# Nanobody edits at the surface of the response regulator MtrA

The target was the DNA-binding response regulator MtrA from Alphaproteobacteria, possibly a single domain of it: MHEDLKRILYLEDVEEIAEIGLMALEDMGAFLVKHCATGQEAIDAFTTFKPQLCLFDVMLPDISGLDVLKAIRAMPEGRNVPVVFMTAKAQSHEQELYRECGAIDVIVKPFNPLRLSDEVKALWAQHNESQNPTALSA

The starting nanobody (VHH) was: QLQLVESGGGLVQAGGSLRLSCTASGSTEPDGWFRQGPGKEREFVASISWSSASTYYADSVKGRFTISRDNAKNTLYLQMNSLKSEDTAVYYCAAAVKVSELYLTIHWGKGTRVTVSS

Here is the predicted structure of the unmutated complex.
């Protein structure tokens, strides 16, 4: 048995996009969301907020989402936390590169704000099935 | 030009039913219903995926409301059963609309009023 998704670390630097993403995740998904506008903010917030899933834009003004992922994976607390990238790069080889770098999946921008929370829930469920298949204790 | 046209609102007694419709006049496909009650913020009611037909509901309406669509008519429906006074609101159809290559926003219909009398 696995926990329901509640805490999401959301990294998006563009204010207009972040506002829409927050509405989709908080209002429609009922998630508790920590929004960060820079990669460094996300790294600084990680251990305090203790996200169950990270939703990272790849293209950021300070560092890349890939660099943030690398920093998170260097923390003991971040070794197994699922990271989903959000990217305008839709080609399959680019998406596969992100998975090879340690992301569990990619959401291609522009995302549909009416659908985002459901996509994230589905990815969470798939991740939990792959990590800890159904058992009596889970 | 995109227009979302809602219909089917009205006055109904508690326990009654209404069916709302939303037809889009452009190429945008409506996929969500929201509502705004008196003195309240606009809140999510229901949505449906055009690709998978998966449906999603706010807890306050689960089991009472059913969202559906007719792809051929580009029309979204909301069947509202067992209506309660707290369902009184202006109901808005919603569609995701491309603003740029980077993000979509939500386009709202003009709304249709539902009043549930006790």
């Amino acid at each position: 048995m696995h926990e329901d998704l509640k805490r999401i670390l959301y990294l998006e630097d563009v204010e207009e996009i972040a506002e829409i993403g927050l509405m989709a995740l908080e209002d429609m998904g009922a998630f508790l969301v920590k929004h960060c506008a820079t990669g460094q903010e996300a790294i600084d917030a990680f251990t305090t907020f203790k996200p169950q899933l990270c939703l990272f834009d790849v293209m950021l003004p300070d560092i890349s989402g890939l660099d943030v992922l690398k920093a998170i994976r260097a923390m003991p607390e971040g070794r197994n936390v699922p990271v989903v990238f959000m990217t305008a790069k839709a080609q399959s080889h680019e998406q596969e590169l992100y998975r090879e770098c340690g992301a569990i999946d990619v959401i291609v921008k522009p995302f549909n704000p009416l659908r985002l929370s459901d996509e994230v829930k589905a990815l969470w469920a798939q991740h939990n099935e792959s990590q800890n298949p159904t058992a009596l204790s889970a | 030009q995109l227009q979302l046209v809602e219909s089917g609102g009205g006055l109904v007694q508690a326990g009654g039913s209404l069916r709302l419709s939303c037809t889009a006049s452009g190429s945008t496909e409506p996929d969500g219903w929201f509502r705004q009650g008196p003195g309240k913020e606009r809140e999510f009611v229901a949505s449906i995926s055009w690709s998978s037909a998966s449906t999603y509901y706010a807890d306050s309406v689960k089991g009472r409301f059913t969202i559906s669509r007719d792809n051929a008519k580009n029309t979204l429906y909301l069947q509202m059963n067992s209506l309660k006074s707290e369902d009184t609101a202006v109901y808005y159809c919603a569609a995701a609309v491309k603003v740029s290559e980077l993000y979509l926003t939500i386009h709202w219909g003009k709304g249709t009023r539902v009043t549930v009398s006790s």

The site combined helical target residues (Glu16, Ile17, Ile20, Met23, Met28) with a loop carrying Pro110 through Arg115. The binder met it mainly through CDR3, with help from Asp31 in CDR1 and from Phe34 and Tyr56. Numbering runs sequentially along each chain, with no antibody scheme. Nothing was measured in a lab: every structure and outcome came from a prediction model.

## CDR3 and the residues around it

The first candidate changed binder Ser100 to Val and Tyr103 to Met, both in CDR3. Of the start and this variant, the start was the better predicted binder. Ser100 had no consistent contact, whereas Tyr103 had rested on target Glu16, Ile17 and Ile20. The variant could not be placed reliably, and neither edit could be singled out.

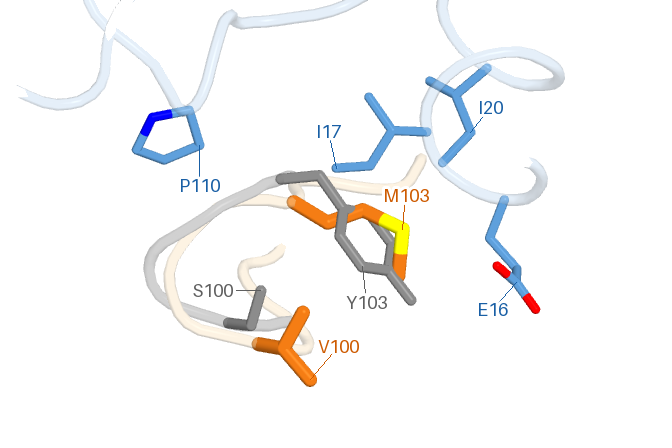
Binder Tyr103 to Met and Ser100 to Val, with old side chains gray, new ones orange, and target Glu16, Ile17, Ile20 and Pro110 blue. Only one of the repeated predictions is pictured each time, with dashes for its possible hydrogen bonds; the text goes by what most predictions agree on, which may be fewer bonds.

With binder Tyr56 to Gln, just past CDR2, and Thr105 to Trp in CDR3, predicted binding fell sharply. Tyr56 had leaned on target Arg115 and Thr105 on target Ile20, but now no convincing complex formed. Either the lost ring at 56 or the added bulk at 105 could have been responsible.

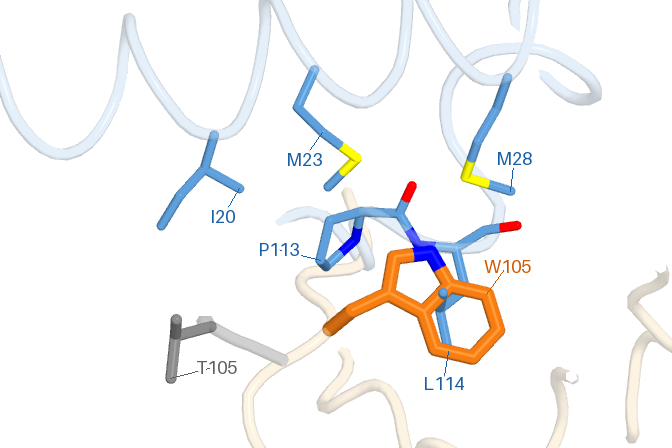
Binder Thr105 to Trp, laid onto the earlier pose beside target Ile20, Met23, Met28, Pro113 and Leu114.

## Facing target Leu114

Binder Gly32 to Leu, at the end of CDR1, was predicted to perform far worse than the start. Glycine had just grazed target Leu114, and the variant had no dependable pose. Leucine may not have fitted, or the loop may have needed backbone angles that only glycine adopts easily.

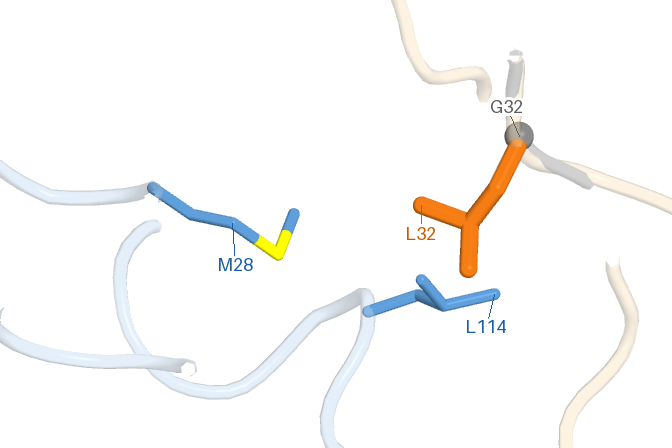
Binder Gly32 to Leu, laid onto the earlier pose beside target Met28 and Leu114.

Next came binder Ala96 to Glu at the base of CDR3, and the start was by far the better predicted binder of the two. Alanine had brushed target Asn112, Pro113 and Leu114, while the glutamate variant found no clear placement. Burying a long, charged side chain against this largely nonpolar stretch was probably costly.

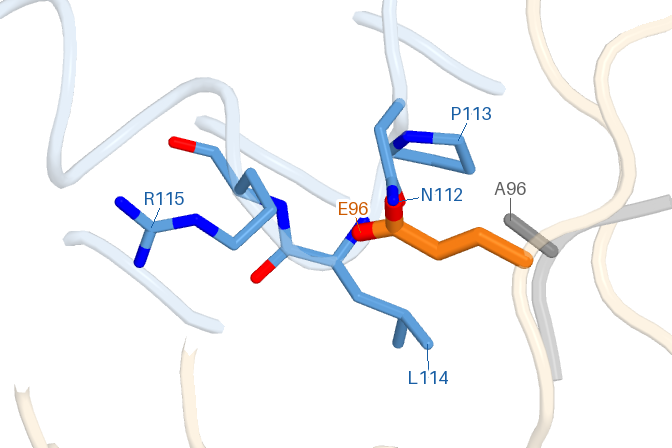
Binder Ala96 to Glu, laid onto the earlier pose beside target Asn112, Pro113, Leu114 and Arg115.

## Along the target helix

With binder Ile106 to Leu in CDR3, predicted binding stayed about level, and the edit was not kept. Leucine held on to target Pro113 and Leu114 but lost isoleucine's contact with target Met23. A hydrophobic side chain of the same size apparently did most of the same job.

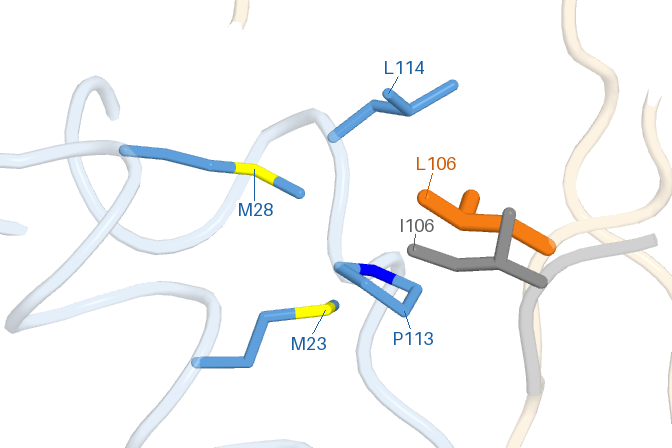
Binder Ile106 to Leu, with target Met23, Met28, Pro113 and Leu114.

Binder Tyr103 to Val performed on par with the start in the prediction, so tyrosine stayed. Valine reached only target Ile17, giving up Glu16 and Ile20, while binder Leu102 gained a contact with target Ala88. That gain may have offset the loss, and the aromatic ring seemed dispensable.

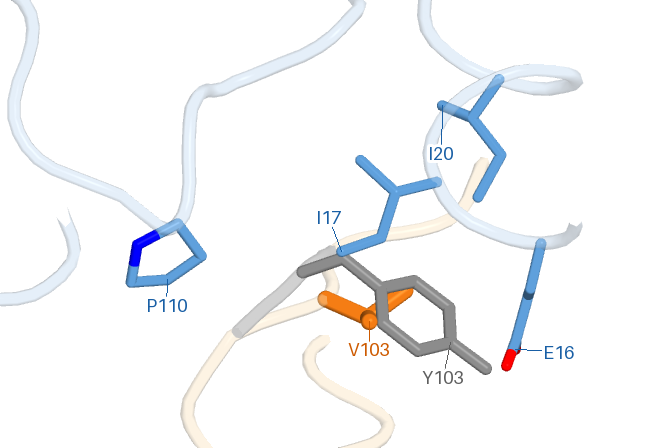
Binder Tyr103 to Val, with target Glu16, Ile17, Ile20 and Pro110.

Another candidate paired binder Gly32 to Ser with Ile106 to Leu. Of the two designs, the start was predicted to bind far better. Gly32 had sat near target Leu114, and Ile106 against target Met23, Pro113 and Leu114, but the variant's pose was uncertain. Since Ile106 to Leu alone had been neutral, suspicion fell on position 32, where even a small side chain seemed unwelcome.

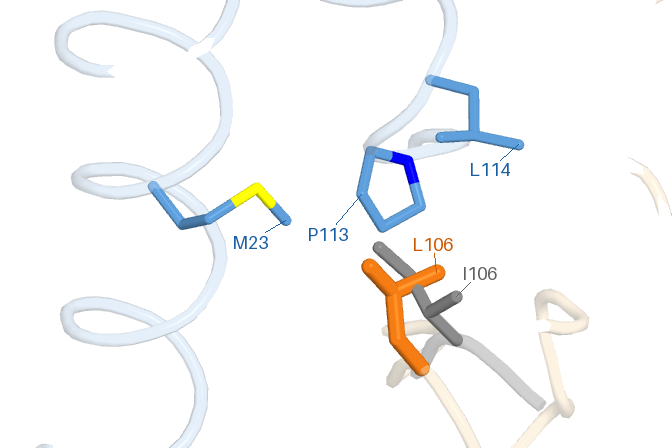
Binder Ile106 to Leu, with target Met23, Pro113 and Leu114.

## CDR1 and the target loop

With binder Pro30 to Ser in CDR1 and Lys98 to Arg in CDR3, predicted binding rose greatly, making this the best design so far. Neither old residue had touched the target consistently. Ser30 now hydrogen-bonded to target Asn112, and Arg98 skimmed target Pro110. Binder Ala96 also settled onto target Pro113, while binder Leu104 lost target Asn112. The hydrogen bond was a plausible contributor, though the paired edits left the credit open.

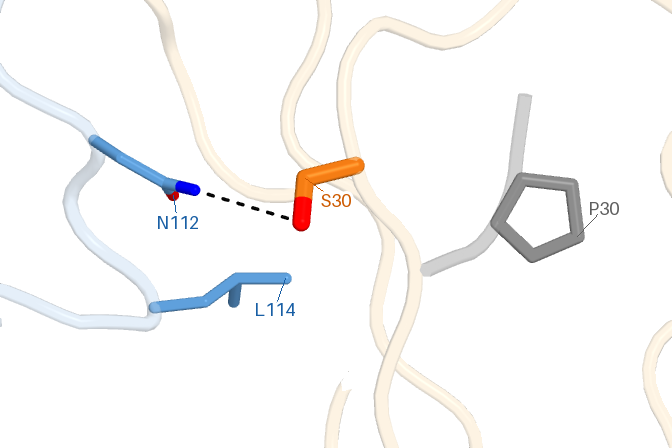
Binder Pro30 to Ser, with the old binder laid onto the new pose beside target Asn112 and Leu114.

On that background, binder Ser30 to Gly was predicted to perform worse than the best design so far. The hydrogen bond to target Asn112 gave way to glancing contact with Asn112 and Leu114. This suggested that serine offered more than the removal of proline, although glycine may also have loosened the loop.

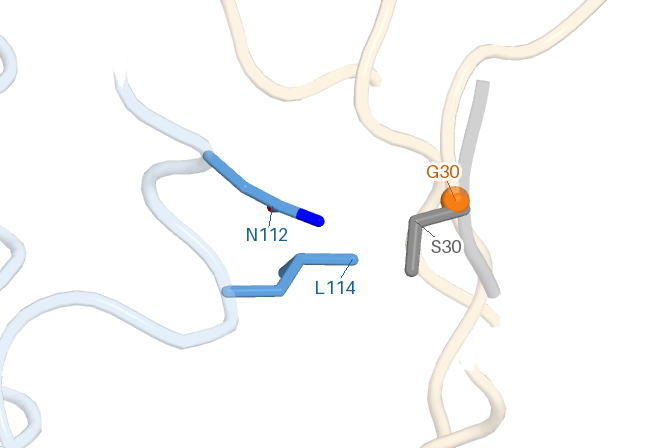
Binder Ser30 to Gly, with target Asn112 and Leu114.

## Between the target helix and loop

Binder Tyr103 to Ser and Leu104 to Ala came together, and the best design so far was much the stronger predicted binder. Tyr103 had lain against target Glu16 and Ile17, whereas serine only grazed Ile17, Ile20 and Pro110. Ala104 kept target Pro113 but lost Pro110. New contacts from binder Arg98 to target Pro110 and binder Leu102 to target Ile17 did not compensate. Shrinking both neighbours probably removed too much hydrophobic surface.

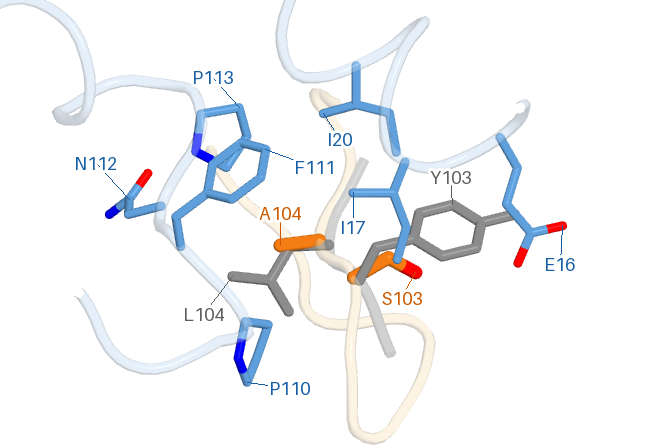
Binder Leu104 to Ala and Tyr103 to Ser, with target Glu16, Ile17, Ile20 and Pro110 through Pro113.

With binder Asp31 to Met and Tyr103 to Leu, predicted binding rose, and both edits were carried forward. Leu103 covered target Ile20 as well as Glu16 and Ile17, and binder Thr105 regained its contact with target Ile20. Asp31 had already lost its starting hydrogen bond to target Asn112, and it only brushed target Leu114, as did Met31. Leucine's fit against the target isoleucines was a reasonable explanation, but neither edit was tested alone.

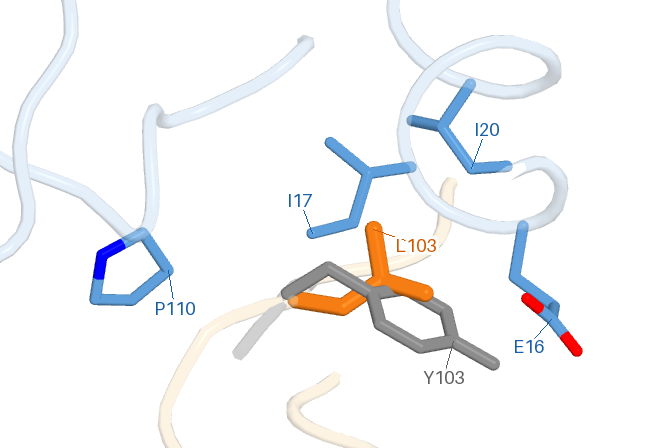
Binder Tyr103 to Leu, with target Glu16, Ile17, Ile20 and Pro110.

## Around target Asn112 and Pro113

Binder Ser49 to Asp, in CDR2, was predicted to outperform the best design so far and replaced it. Serine had made no lasting contact, and aspartate came just within reach of target Asn112. A carboxylate can interact favorably with an amide, but so faint a contact did not really explain the gain.

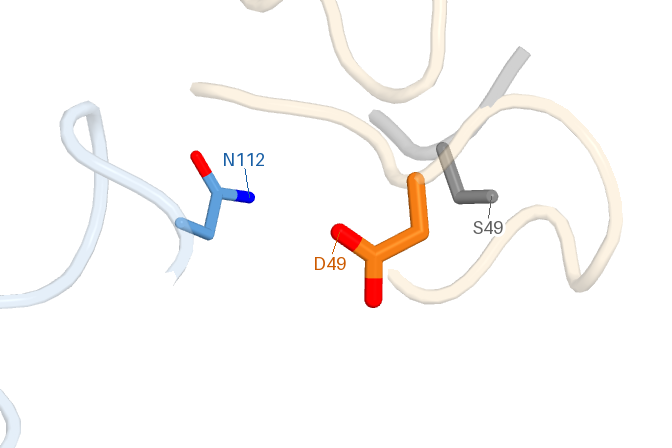
Binder Ser49 to Asp, with target Asn112.

Between the binder Leu104 to Tyr variant and the best design so far, the variant was the poorer predicted binder. Tyrosine kept leucine's contacts with target Pro110, Asn112 and Pro113 and added Phe111, while binder Arg98 closed onto target Pro110. The wider contact did not account for the decline. Perhaps the ring fitted awkwardly or buried its hydroxyl without a partner.

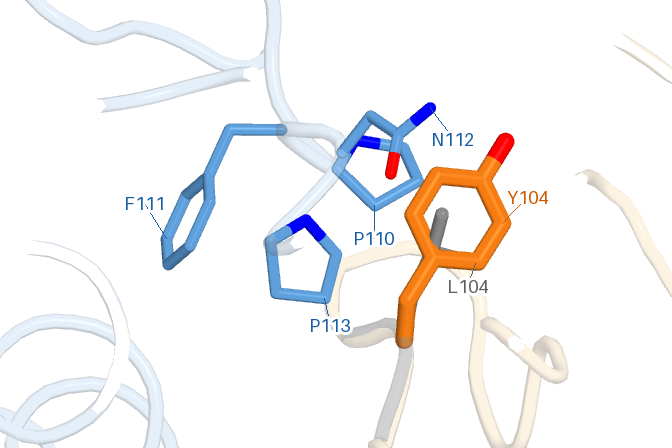
Binder Leu104 to Tyr, with target Pro110, Phe111, Asn112 and Pro113.

With binder Leu104 to Ile and Ile106 to Val, predicted binding held roughly steady, and neither was kept. Ile104 retained target Pro110 and Pro113 but lost Asn112. Val106 retained target Met23 and Pro113 and traded Met28 for Leu114. Binder Arg98 gained target Pro110, and binder Leu102 left target Ala88. Modest aliphatic swaps seemed to redistribute the packing at little cost.

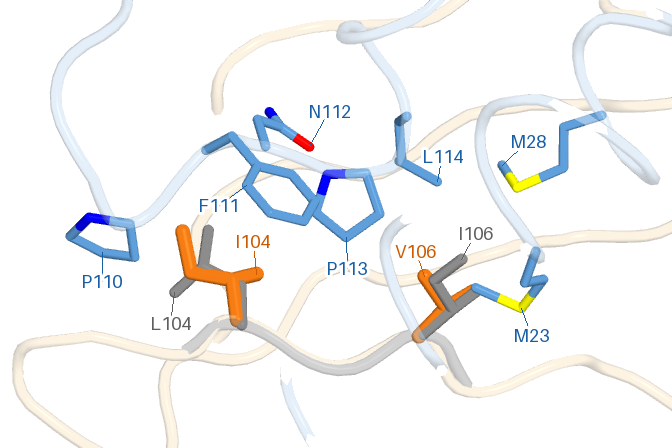
Binder Leu104 to Ile and Ile106 to Val, with target Met23, Met28 and Pro110 through Leu114.

Binder Leu104 to Tyr combined with Thr105 to Ser was predicted to perform worse than the best design so far. Tyrosine again added target Phe111 to leucine's contacts. Threonine had rested on target Ile20, whereas serine, a methyl group shorter, only skimmed Ile20 and Pro113. The tyrosine edit had also lost ground alone, so serine's own effect remained unclear.

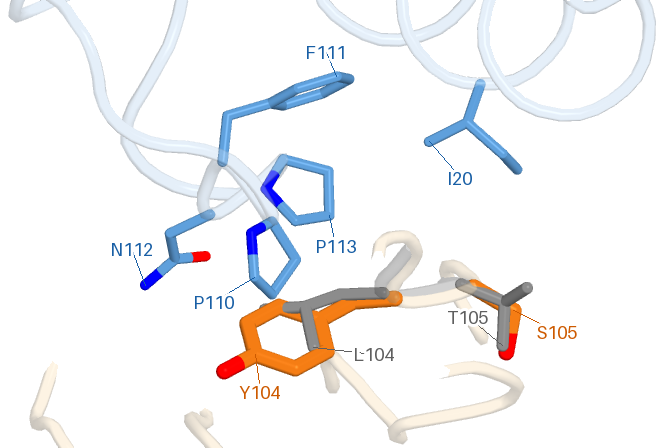
Binder Leu104 to Tyr and Thr105 to Ser, with target Ile20 and Pro110 through Pro113.

## The whole interface

The best design overall carried Pro30 to Ser, Asp31 to Met, Ser49 to Asp, Lys98 to Arg and Tyr103 to Leu. It had a confidently modelled interface and was predicted to bind far better than the start.

Its sequence was: QLQLVESGGGLVQAGGSLRLSCTASGSTESMGWFRQGPGKEREFVASIDWSSASTYYADSVKGRFTISRDNAKNTLYLQMNSLKSEDTAVYYCAAAVRVSELLLTIHWGKGTRVTVSS

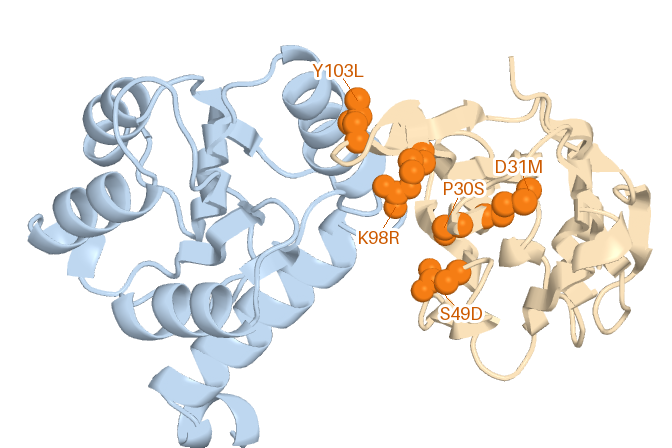
The final complex, with the target pale blue, the binder pale orange, and side chains that differ from the start as orange spheres.

The predictions favored a mostly aliphatic CDR3 spanning the target's helix and loop. Binder Leu103 covered target Glu16, Ile17 and Ile20, while leucine or isoleucine at 104 met target Pro110 and Pro113. Isoleucine, leucine or valine served at 106, also beside target Pro113. Binder Leu102 and Thr105 added contacts with target Ala88 and Ile20, respectively. The binder's aromatic Phe34, Tyr56 and Trp108 together covered target Met28, Leu114 and Arg115, though none was edited alone.

Near target Asn112, the predictions preferred polar binder residues: a hydrogen-bonding serine at 30 and aspartate at 49. Facing target Leu114, they preferred the very small Gly32 and Ala96. They argued against adding a side chain at binder position 32, a long charged one at 96 or tyrosine at 104, and against shrinking 103 and 104 together or pairing glutamine at 56 with tryptophan at 105.